# Fitting a minibinder to a helix and a strand edge

A tyrosine on a helix of our target, a Halobacterial output domain-containing protein from Actinomycetota, offers a broad ring for a binder to pack around. Nearby runs an exposed strand edge. Here we compare variants of a 75-residue minibinder that covers both.

Target sequence: MYELTWRYGDEHVTVPLRDLTPDGLLDAAANADMDYSIFSDLFLVRLLYSLTYQVLTHGRAEVSVDGVGELVVRRAA

Starting binder: MNIEEKVKEATKEAYDEVQKLDPGEVETSIKAILTYKNGKIVFKFEIRVESKKGKYALEYIDLTDEDFEDLLKLV

Structure prediction before any mutation:
């Protein structure tokens, strides 16, 4: 189990991320009320792979996405 | 050079820089920076190495399409 934090401007929201899959990411984005409509399928896949790589290699992921904000993935306790 | 080798090399470069400033134990972190412009994805890894006293160094990797294929092998 993971947590997804979306940071935008001076605000942030943290929601559960049940797994590192496309459906898991989309469910978390929906729960965060994140506007991901501008993402192509390729962008979403590459975003997922970068998040997964970082979690596997460093235990945590952080991605800055121009026009969206920052996404942070951490392991839930 | 594959993505695993690029990450190791960038981490070593950042580590060496920090050791000149504050020798000792360090923490390493990674961040991705994705820009979506004109239908093109620009993707970088930012490697950060930081000492206990807060000295740090950054190194960047510009990811190619081949680098993403390497990521597929790891996930």
């Amino acid at each position: 189990m993971y947590e997804l934090t979306w940071r935008y401007g001076d605000e942030h929201v943290t929601v559960p991320l049940r797994d590192l899959t496309p459906d898991g990411l989309l469910d978390a984005a929906a729960n965060a009320d994140m506007d991901y409509s501008i993402f192509s399928d390729l962008f979403l896949v590459r975003l997922l792979y970068s998040l997964t790589y970082q979690v596997l290699t460093h235990g945590r992921a952080e991605v800055s996405v121009d026009g969206v904000g920052e996404l942070v993935v951490r392991r839930a306790a | 050079m594959n993505i695993e080798e690029k990450v190791k090399e960038a981490t070593k470069e950042a580590y060496d820089e920090v050791q000149k400033l504050d020798p000792g134990e360090v923490e390493t972190s990674i961040k991705a920076i994705l820009t979506y412009k004109n239908g093109k994805i620009v993707f970088k890894f930012e490697i950060r190495v930081e000492s206990k006293k807060g000295k740090y160094a950054l190194e960047y990797i510009d990811l190619t399409d081949e680098d993403f294929e390497d990521l597929l092998k790891l996930v």

All structures and binding effects here come from computation, not measurement.

The tyrosine is target Y53, initially surrounded by binder V7, I30, F45, L71 and L74. The binder's first strand pairs with the target's edge through backbone hydrogen bonds. Each candidate carries one mutation to the parent, the best design so far.

## 1. L34->V

L34->V, in the binder's first strand, is predicted to strengthen binding greatly. Valine keeps the backbone hydrogen bonds to target S64 and D66, but rests against target V65 instead of F43. Binder Y36 and F43 also gain contacts with target D66 and L47, respectively, while binder K31 loses its salt bridge to target E70. Valine's compact, branched shape favors strands and may let the sheet settle better. This candidate becomes the parent.

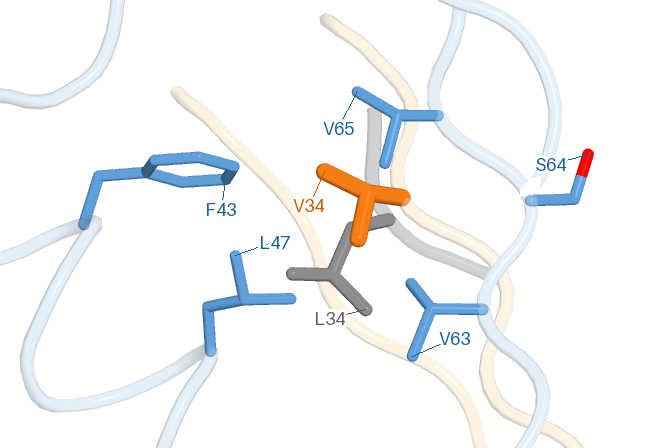
L34->V beside target F43, S64 and V65, with the old side chain gray, the new one orange and target residues blue. Each close-up shows one of several predicted models, with close polar atoms joined by dashes; the text counts only contacts that most of the models share.

## 2. I30->N

Predicted affinity decreases sharply with I30->N, earlier in the same strand. Isoleucine lies against target Q54 and H58, whereas asparagine reaches only H58. Binder V7 also loses target Y53, and binder F45 loses target S50. A small polar amide seems a poor substitute for hydrocarbon packing here.

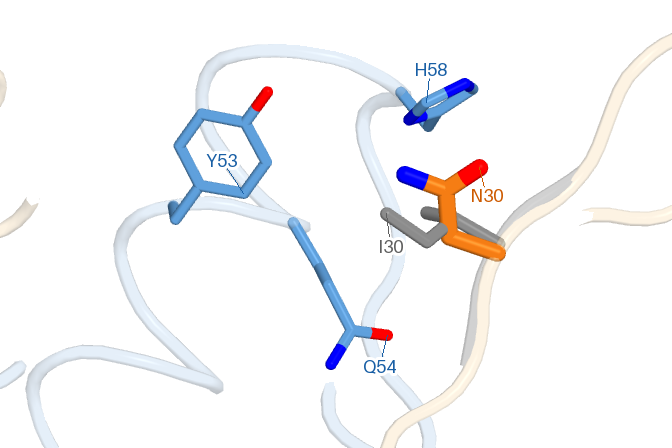
I30->N with target Y53, Q54 and H58.

## 3. I30->V

The I30->V candidate is predicted to bind worse. Valine still touches target Q54 and H58, but binder V7 and F45 again part from target Y53 and S50. Being one carbon shorter, it probably fills this space less completely.

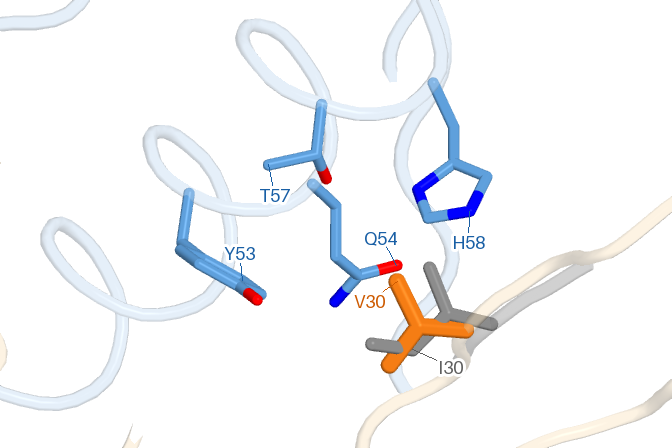
I30->V near target Y53, Q54, T57 and H58.

## 4. F45->S

In the binder's second strand, F45->S is predicted to destabilize the complex severely. The parent's ring covers target S50 and Y53. The serine candidate cannot be placed reliably on the target, so its contacts are unknown, but removing so much nonpolar surface plausibly leaves a gap.

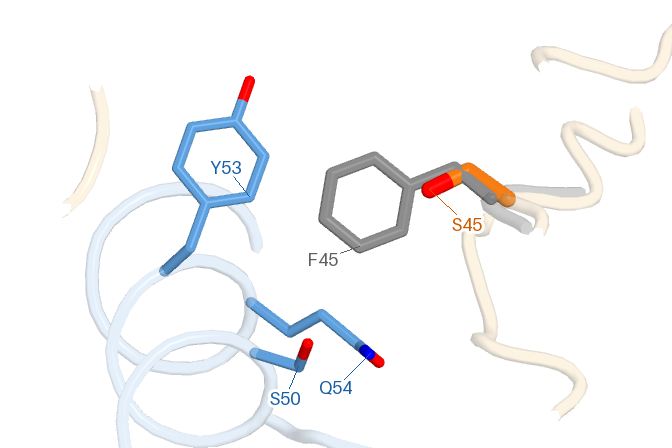
F45->S with target S50, Y53 and Q54.

## 5. T28->N

T28->N leaves predicted affinity essentially unchanged. Either side chain only grazes target H58, suggesting that this first-strand position is peripheral. The parent keeps threonine.

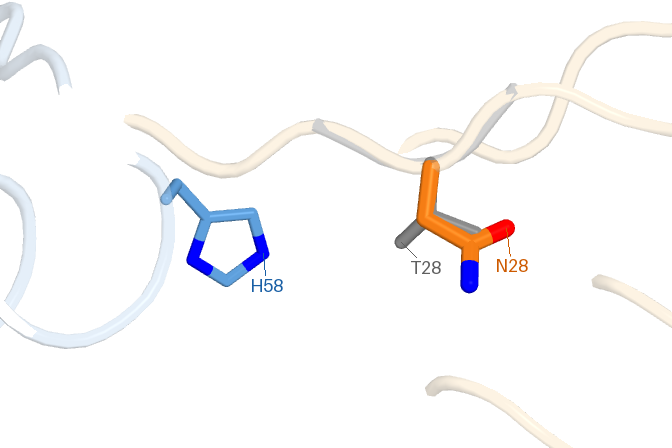
T28->N next to target H58.

## 6. I30->T

The mutation I30->T is predicted to weaken binding. Threonine stays against target Q54 and trades packing on H58 for a hydrogen bond, while binder K31 regains its salt bridge to target E70. These polar gains apparently cannot replace isoleucine's nonpolar bulk, perhaps because polar groups must give up water to pair.

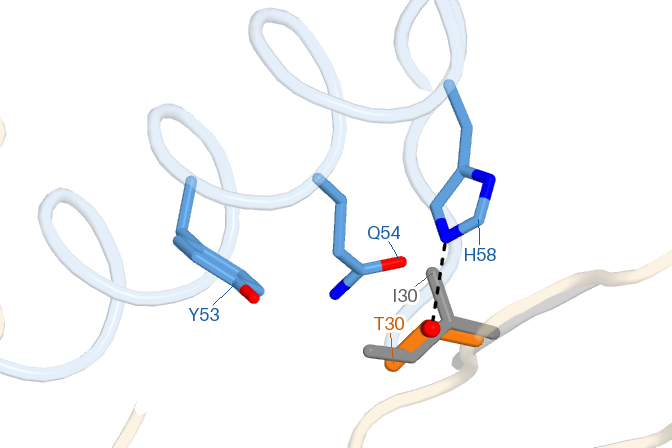
I30->T beside target Y53, Q54 and H58.

## 7. A32->Y

With A32->Y, the design is predicted to bind far worse. This first-strand alanine touches target V63, and its backbone hydrogen-bonds to target E62 and S64. No trustworthy arrangement emerges for the tyrosine candidate. Its ring is probably too large for a spot where the backbones come so close.

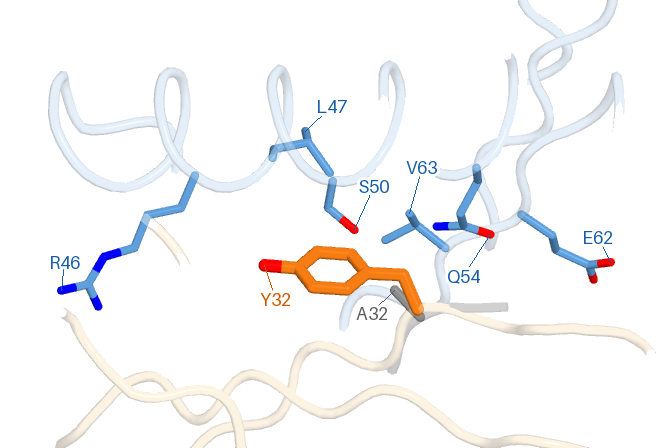
A32->Y among target L47, S50, Q54, E62 and V63.

## 8. F43->Q

F43->Q, in the binder's second strand, is predicted to weaken binding greatly. Phenylalanine nestles against the target's own F43, R46 and L47. Glutamine exchanges all that for a hydrogen bond to target S50, and binder Y36, F45 and V75 lose contacts too. Although the salt bridge from binder K31 to target E70 returns, the lost packing seems to matter more.

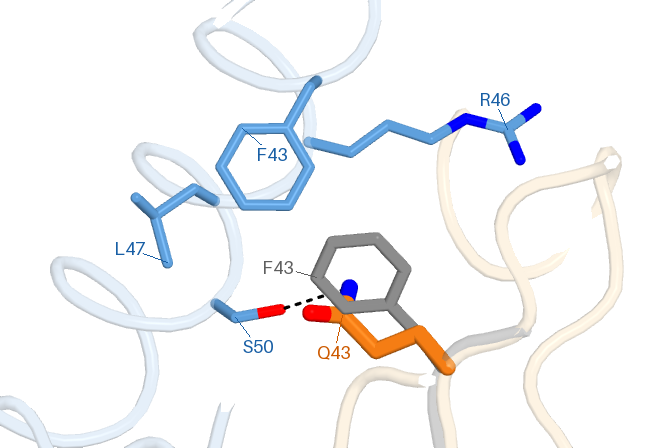
Binder F43->Q facing target F43, R46, L47 and S50.

## 9. F43->W

Predicted affinity increases sharply with F43->W. Tryptophan retains the contacts with target F43, R46 and L47 and extends to S50, which binder F45 no longer touches. The larger ring system likely covers this face of the helix more fully. W43 joins V34 in the new parent.

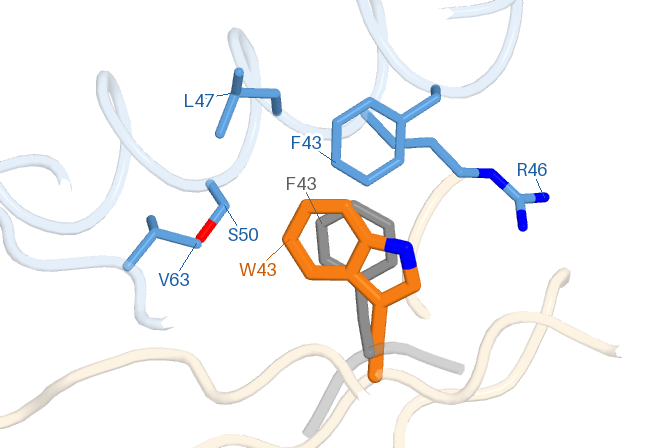
Binder F43->W facing target F43, R46, L47 and S50.

## 10. I30->M

The I30->M candidate is predicted to bind about as well as the parent. Methionine keeps target Q54 and H58 and also reaches Y53. It appears to supply enough nonpolar bulk, though its flexibility may offset the added contact. Isoleucine stays.

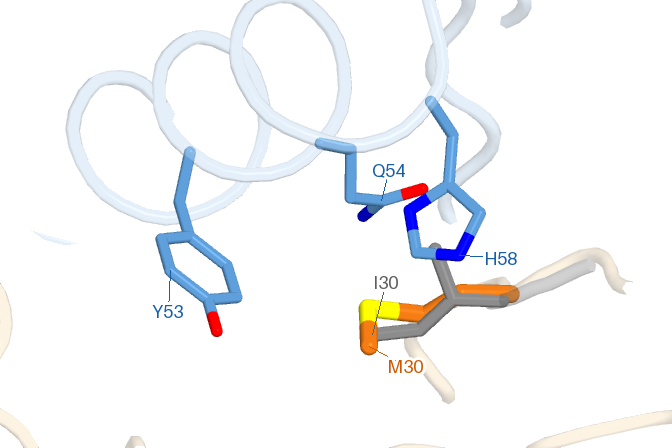
I30->M with target Y53, Q54 and H58.

## 11. V34->L

Restoring leucine with V34->L is predicted to destabilize the complex greatly. Both residues touch target F43 and V65 and make the same backbone hydrogen bonds. The losses lie nearby: binder I41 leaves target F43, and binder W43 leaves target S50. As in the first candidate, leucine seems to hinder its neighbors' packing.

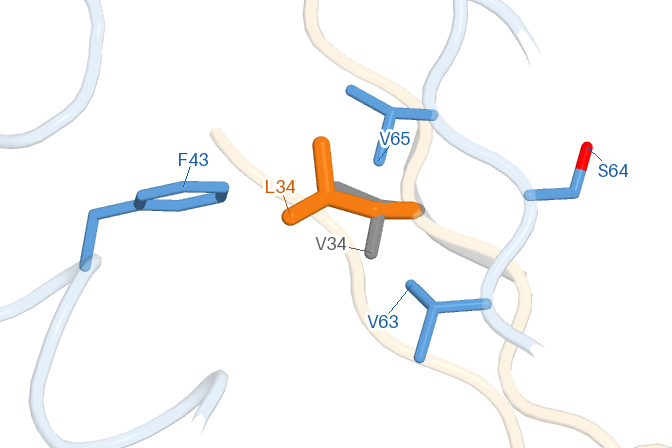
V34->L beside target F43, V63, S64 and V65.

## 12. W43->V

W43->V brings a steep decrease in predicted affinity. Tryptophan spans target F43, R46, L47 and S50, while the valine candidate has no dependable modelled position. Hydrophobic character alone appears insufficient here without a broad ring.

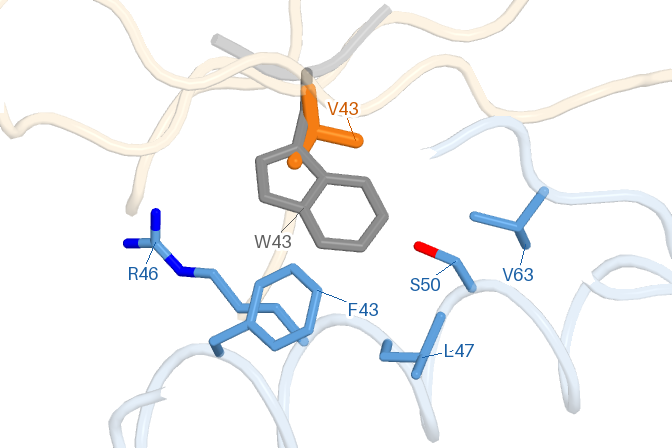
W43->V opposite target F43, R46, L47 and S50.

## 13. L72->K

On the binder's second helix, L72->K is predicted to stabilize the complex. Both side chains lean on target Y49, so the contacts do not explain the gain. Lysine can lay its carbon chain along a ring while keeping its charge in water, which might help. K72 is carried into the new parent.

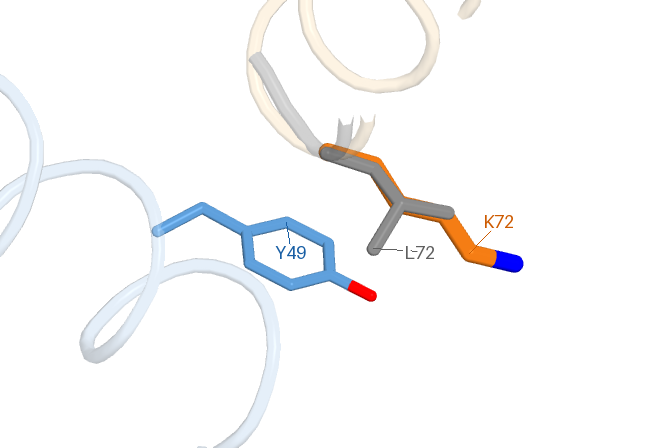
L72->K alongside target Y49.

## 14. A32->V

Predicted affinity decreases with A32->V. The backbone bonds to target E62 and S64 survive, as does the contact with V63, but binder V7 loses target Y53. Together with the tyrosine result, this suggests that even modest extra bulk crowds the position.

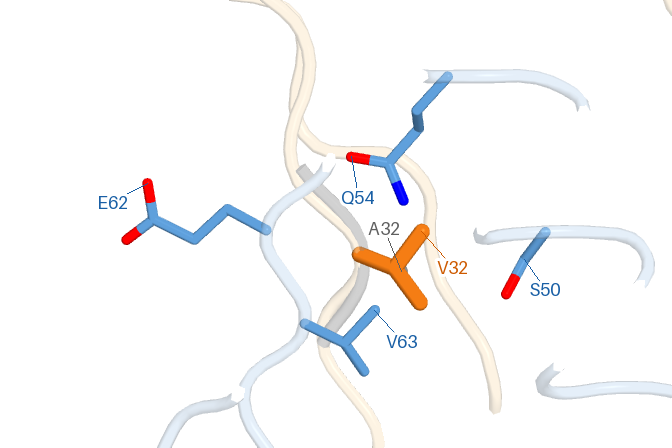
A32->V near target S50, Q54, E62 and V63.

## 15. I41->V

I41->V, in the second strand, is predicted to neither strengthen nor weaken binding appreciably. Both residues meet target F43, so the extra carbon seems dispensable. The parent retains I41.

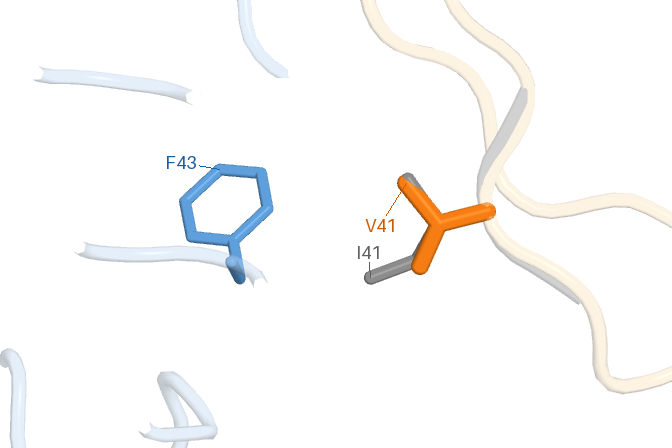
I41->V next to target F43.

## 16. I30->M

On the parent that now carries K72, I30->M makes no real difference to predicted affinity. Methionine again adds target Y53 to Q54 and H58, while binder V7 loses Y53. That loss alone therefore seems unlikely to explain the earlier setbacks at this position. The parent is unchanged.

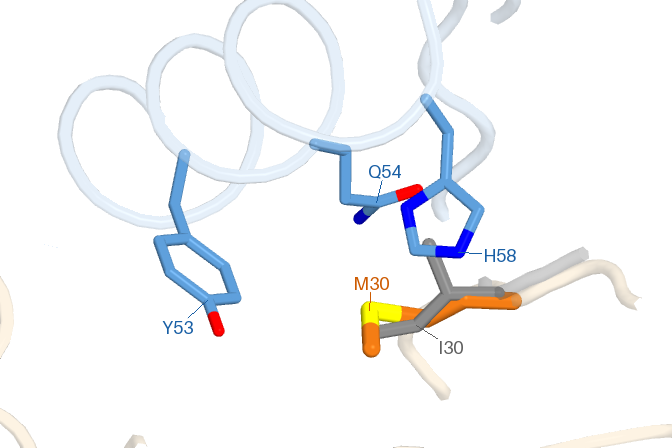
I30->M beside target Y53, Q54 and H58.

## What this target wants

The best design is candidate 13, which combines L34->V, F43->W and L72->K and is predicted to bind far better than the start.

Final binder: MNIEEKVKEATKEAYDEVQKLDPGEVETSIKAIVTYKNGKIVWKFEIRVESKKGKYALEYIDLTDEDFEDLKKLV

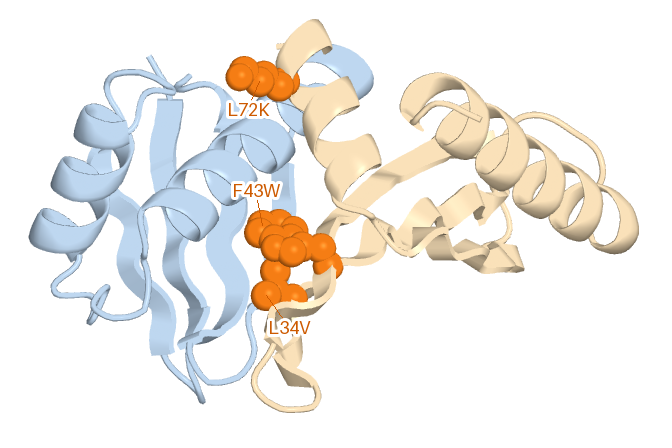
The final complex, with the target pale blue, the binder pale orange and the side chains that differ from the start as orange spheres.

Along the target's strand edge, the predictions favor backbone pairing supported by compact side chains: alanine at binder position 32 and valine at 34. Against the target's helix they favor broad aromatics, with tryptophan at binder position 43 and phenylalanine at 45.

Binder position 30 does best with a sizable nonpolar residue, isoleucine or methionine, beside target Q54 and H58. Lysine is preferred to leucine at binder position 72, next to target Y49, while binder positions 28 and 41 tolerate the modest changes tried.

The predictions argue against extra bulk at 32, leucine at 34, and smaller or polar replacements at 30, 43 and 45, even when they offer a new hydrogen bond.